# Minibinder substitutions against methylated-DNA--protein-cysteine methyltransferase

The target is methylated-DNA--protein-cysteine methyltransferase from Actinomycetes.

Target sequence: MGVSTTHETSDVSRRYRSVPTPVDDVLLLAEGEWLIGLYFANHRIPESEWGSLAGDDDPVLSPAVAQLDEYFAGLRQDFDLPLLPRGGALAESIWRLLLDIPYGTTTSYGAIATQLGDRSLAQQVGQAVGRNPIAIIIPCHRVIGADGSLTGFGGGLERKRILLGLEEPSAEDAGRLF

Starting binder: DEARLEALFRRQLEKARRLVEAARGASEETRRLLRRLIDFQEREFERLADSEEIRARFARVREALR

All structures and binding changes here are computational predictions, not measurements.

## L37S/F45Y

L37S/F45Y scores far below the starting design, which remains the incumbent. On the binder's second helix, L37 rests against target P22, F72 and L166, and F45 against target L75. The mutant cannot be placed reliably. Small, polar serine probably leaves a hydrophobic patch unfilled, though the tyrosine may also contribute.

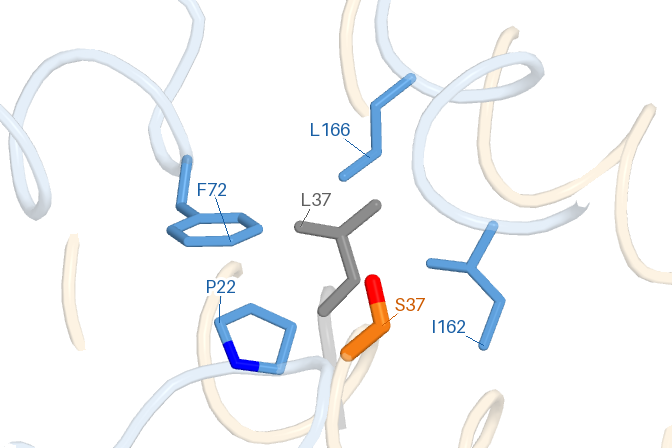
L37S beside target P22, F72, I162 and L166, with the old side chain gray, the new one orange and target residues blue. Throughout, dashed lines are the polar contacts of just the one model drawn; only those that persist from model to model count as bonds in the text.

## L8W/K15M/L19Y/E44Q

L8W/K15M/L19Y/E44Q is predicted to bind much more weakly than the incumbent. On the first helix, W8 meets target G74 instead of L75, M15 loses the hydrogen bond to target L166's backbone, and Y19 leaves target G165 and F178 to graze R161. Q44 still touches target A73. The binder shifts, and its R18 and A22 lose contacts, suggesting that the larger rings fit poorly.

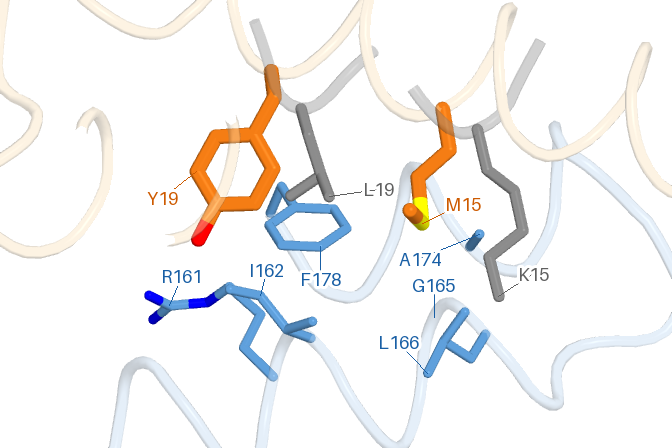
K15M and L19Y near target R161, G165, L166 and F178, with the old binder superposed on the new pose.

## L19M/E29D

L19M/E29D scores about level with the incumbent and is not kept. Methionine covers target G165 and F178 as leucine does, while the shorter D29 only brushes target E158. Both substitutions preserve side-chain character, which may explain the tolerance.

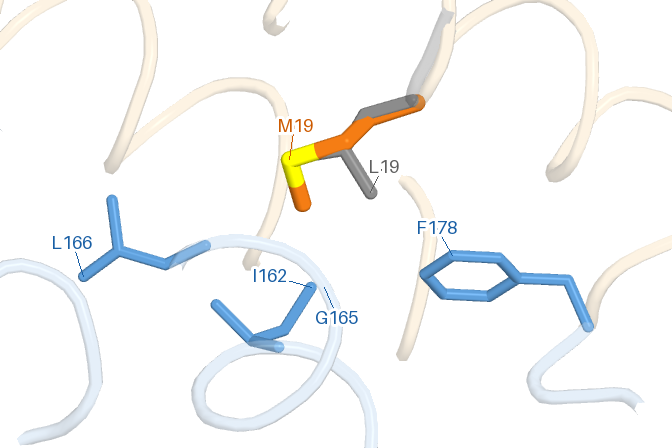
L19M beside target I162, G165, L166 and F178.

## L19M/R36K/E44Q/E52P

L19M/R36K/E44Q/E52P outperforms the incumbent in silico and replaces it. K36 trades arginine's hydrogen bonds to the backbone of target T21 and P22 for a salt bridge with D24. Binder R32 also pairs with D24, although binder E29 now lies near that like charge. Q44 stays against target A73 while removing a negative charge beside target D69.

M19 keeps leucine's contacts, and P52, on the third helix, has no lasting ones. Better charge matching is a plausible cause, but no substitution is isolated.

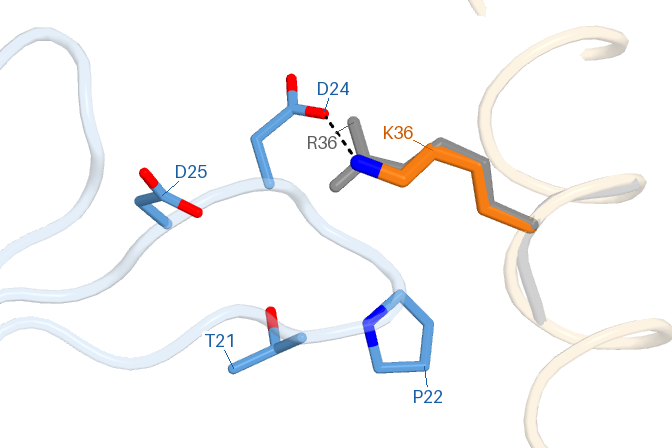
R36K beside target T21, P22, D24 and D25.

## T30E/R57E

The predicted effect of T30E/R57E is positive, and this mutant becomes the incumbent. Early in the second helix, T30 touches target F178, whereas E30 lies against target E158 and R161 and forms a salt bridge with the latter. Binder M19 also gains target L166. Position 57 stays off the interface, so the new charge pair is the likelier explanation.

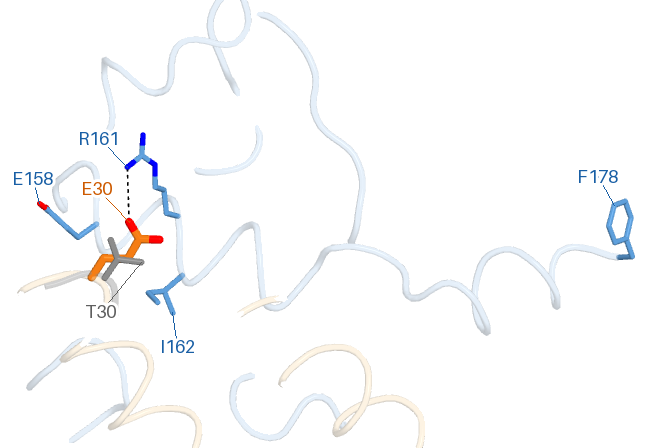
T30E among target E158, R161, I162 and F178.

## R11L/R18V/F40N/F45L

R11L/R18V/F40N/F45L is predicted to weaken binding and is dropped. L11 loses the salt bridge to target D173, and V18 the hydrogen bond to target P169's backbone. The F40 ring spans target P22, D69, F72 and A73, while asparagine keeps only P22 and a hydrogen bond to F72's backbone. L45 no longer reaches target L75. Both polar and nonpolar losses may matter.

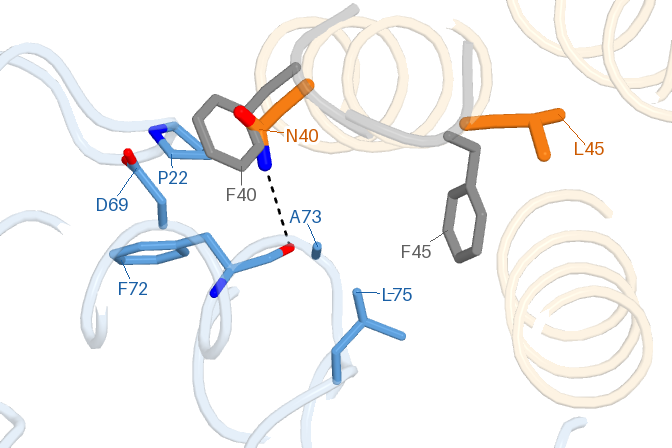
F40N and F45L beside target P22, D69, F72, A73 and L75.

## E2R/E42A/F45H/L48K

E2R/E42A/F45H/L48K scores above the incumbent and is carried forward. H45 gives up target L75, but K48 settles against it where leucine only grazes it, and binder L5 and F9 join in. Positions 2 and 42 make no persistent contact before or after. Fuller coverage of L75 may outweigh the packing lost between binder M19 and target L166 and between binder R11 and target D173.

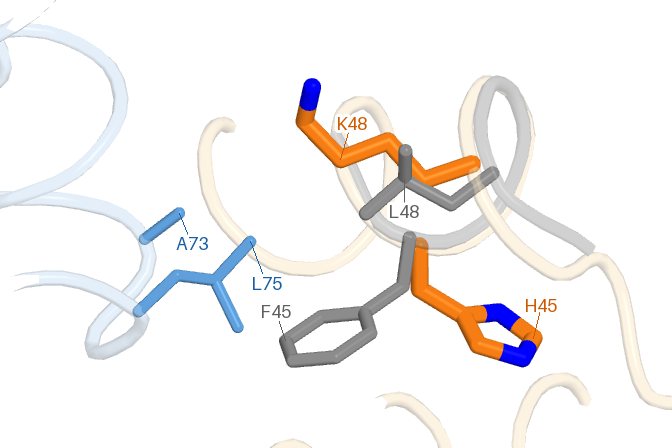
F45H and L48K near target A73 and L75.

## L33F/F40K

L33F/F40K underperforms heavily in silico and is discarded. In the incumbent, L33 nestles among target V23, E158, R159 and I162, and F40 covers the patch around target P22 and F72. The mutant has no dependable placement, so crowding at 33 and a charge on a largely nonpolar surface at 40 remain conjectures.

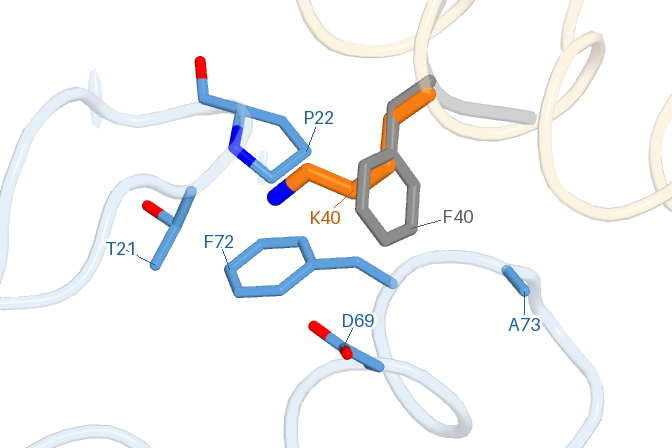
F40K near target P22, D69, F72 and A73, with the mutant superposed on the earlier design's pose.

## D1S/R18G/K36R/F40E

D1S/R18G/K36R/F40E is predicted to bind more weakly, leaving the incumbent unchanged. G18 loses a salt bridge to target E168 and the hydrogen bond to P169's backbone. E40 retains only target P22 from the ring's footprint. R36 preserves the salt bridge to target D24 and position 1 stays off the interface, so positions 18 and 40 are the main suspects.

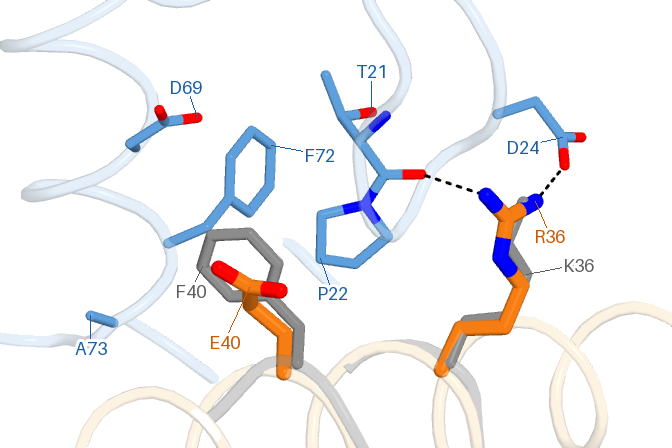
K36R and F40E beside target T21, P22, D24, D69, F72 and A73.

## M19L/K36R/Q44F/K48P

M19L/K36R/Q44F/K48P has a large negative predicted effect and is set aside. L19 loses target I162, and R36 exchanges the salt bridge to target D24 for backbone hydrogen bonds. Binder P48, L5 and F9 all leave target L75, although F44 and H45 now reach it. Proline may distort the second helix, but its effect cannot be separated from the others.

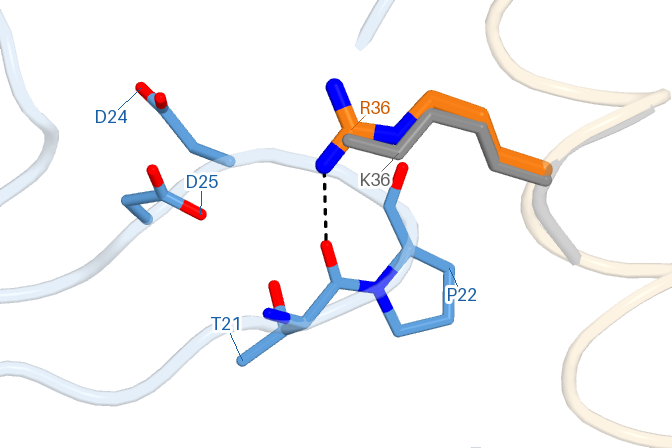
K36R beside target T21, P22, D24 and D25.

## R11A/K15E/L37M/F40R

R11A/K15E/L37M/F40R scores far below the incumbent, which stands. The binder adopts a different pose: A11 meets target T114 and Q115, E15 pairs with R119, M37 touches A146, and R40 makes only glancing contacts. Losing the links to target D173 and L166, along with the ring at 40, probably undermines the original site.

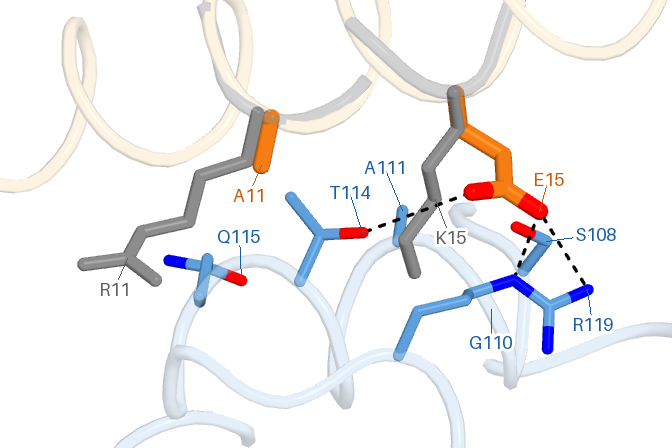
K15E and R11A near target G110, T114, Q115 and R119, with the old binder superposed on the new pose.

## F9L/K15V/E29Y/L33F

F9L/K15V/E29Y/L33F is predicted to weaken binding sharply and is not retained. V15 touches target L166 and E168 but cannot supply lysine's hydrogen bond. L9 keeps target L75, Y29 keeps E158 while removing a like charge near D24, and F33 adds D24 to leucine's partners. Apart from the lost hydrogen bond, the contacts do little to explain so large a drop.

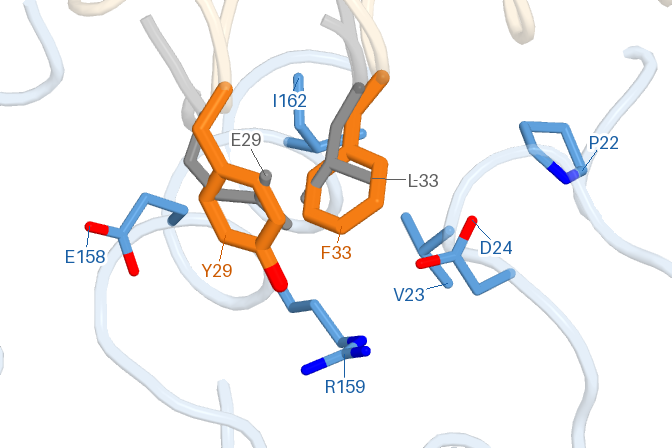
L33F and E29Y among target V23, D24, E158, R159 and I162.

## K15M/L33E

K15M/L33E underperforms the incumbent by a wide margin in silico and is rejected. No reliable pose emerges. Methionine cannot replace the hydrogen bond from K15 to target L166's backbone, and E33 would bring a charge between target V23 and I162, close to acidic E158. Either could be responsible.

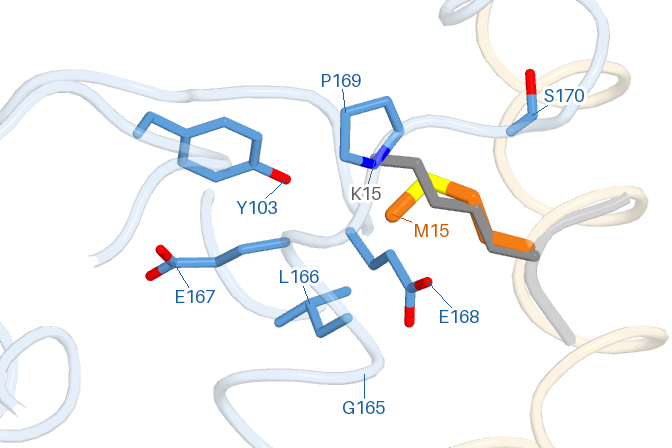
K15M near target Y103, G165, L166 and E168, with the mutant superposed on the earlier design's pose.

## L8A/R11E/A42E/Q44M

The predicted effect of L8A/R11E/A42E/Q44M is strongly negative, so the incumbent stays. The mutant's placement is uncertain, leaving only the old contacts as a guide. Alanine shortens a side chain that reaches target L75, and E11 would turn attraction to target D173 into repulsion, though target R176 is also nearby. Position 44 borders target A73, while 42 has no regular partner.

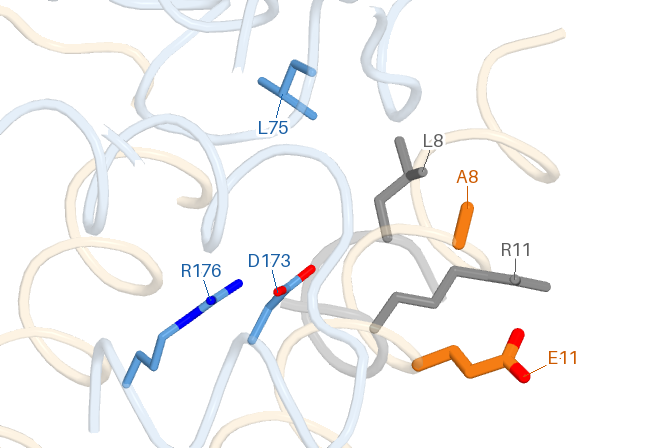
R11E and L8A near target L75, D173 and R176.

## L34K/K36V

L34K/K36V scores below the incumbent and is not adopted. K34 still touches target I162 but brings a charge to that nonpolar residue, which binder M19 leaves for L166. V36 keeps target P22, yet neither it nor binder R32 pairs with D24. A new hydrogen bond from binder K15 to target Y103 apparently fails to compensate.

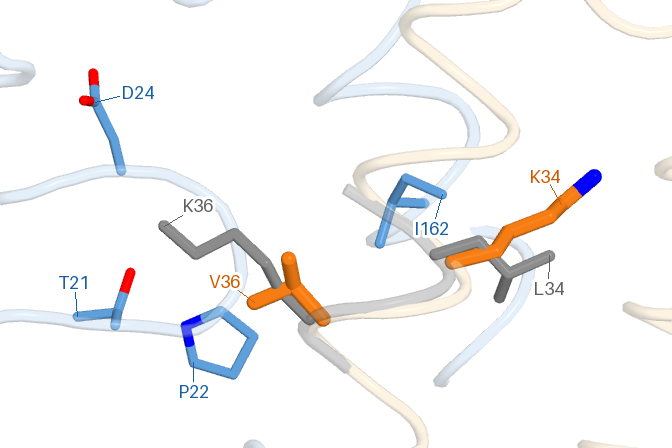
K36V and L34K beside target T21, P22, D24 and I162.

## E2R/L19M/T30E/R36K/E42A/E44Q/F45H/L48K/E52P/R57E

These accumulated substitutions give the best design, which is predicted to bind far more tightly than the start and has a confidently modelled interface.

Final binder: DRARLEALFRRQLEKARRMVEAARGASEEERRLLRKLIDFQARQHERKADSPEIRAEFARVREALR

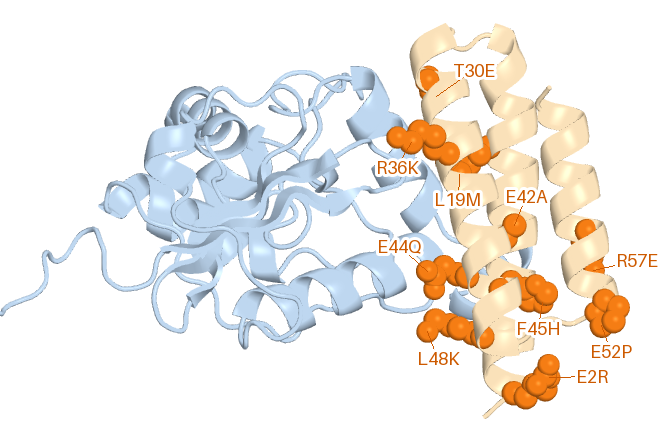
The final complex, with the target pale blue, the binder pale orange and side chains that differ from the start as orange spheres.

The predictions favor a hydrophobic stripe along the binder's second helix: leucines at 33, 34 and 37 and phenylalanine at 40, covering target P22, V23, F72, A73 and I162. Around it they favor matched charges, with E30 facing target R161, R32 and K36 facing target D24, and neutral Q44 in place of an acid near target D69.

On the first helix, the preferred pattern is basic side chains at 11, 15 and 18 for target D173, the L166 backbone and E168, plus leucine or methionine at 19. Binder L5, L8 and F9 join K48 around target L75.

Because substitutions come in groups, individual preferences are inferences. Still, every mutant that replaces K15, L33, L37 or F40 scores below its incumbent. The predictions also argue against charges within the hydrophobic stripe, large rings at 8 and 19, proline at 48, and giving up the salt bridges to target D24.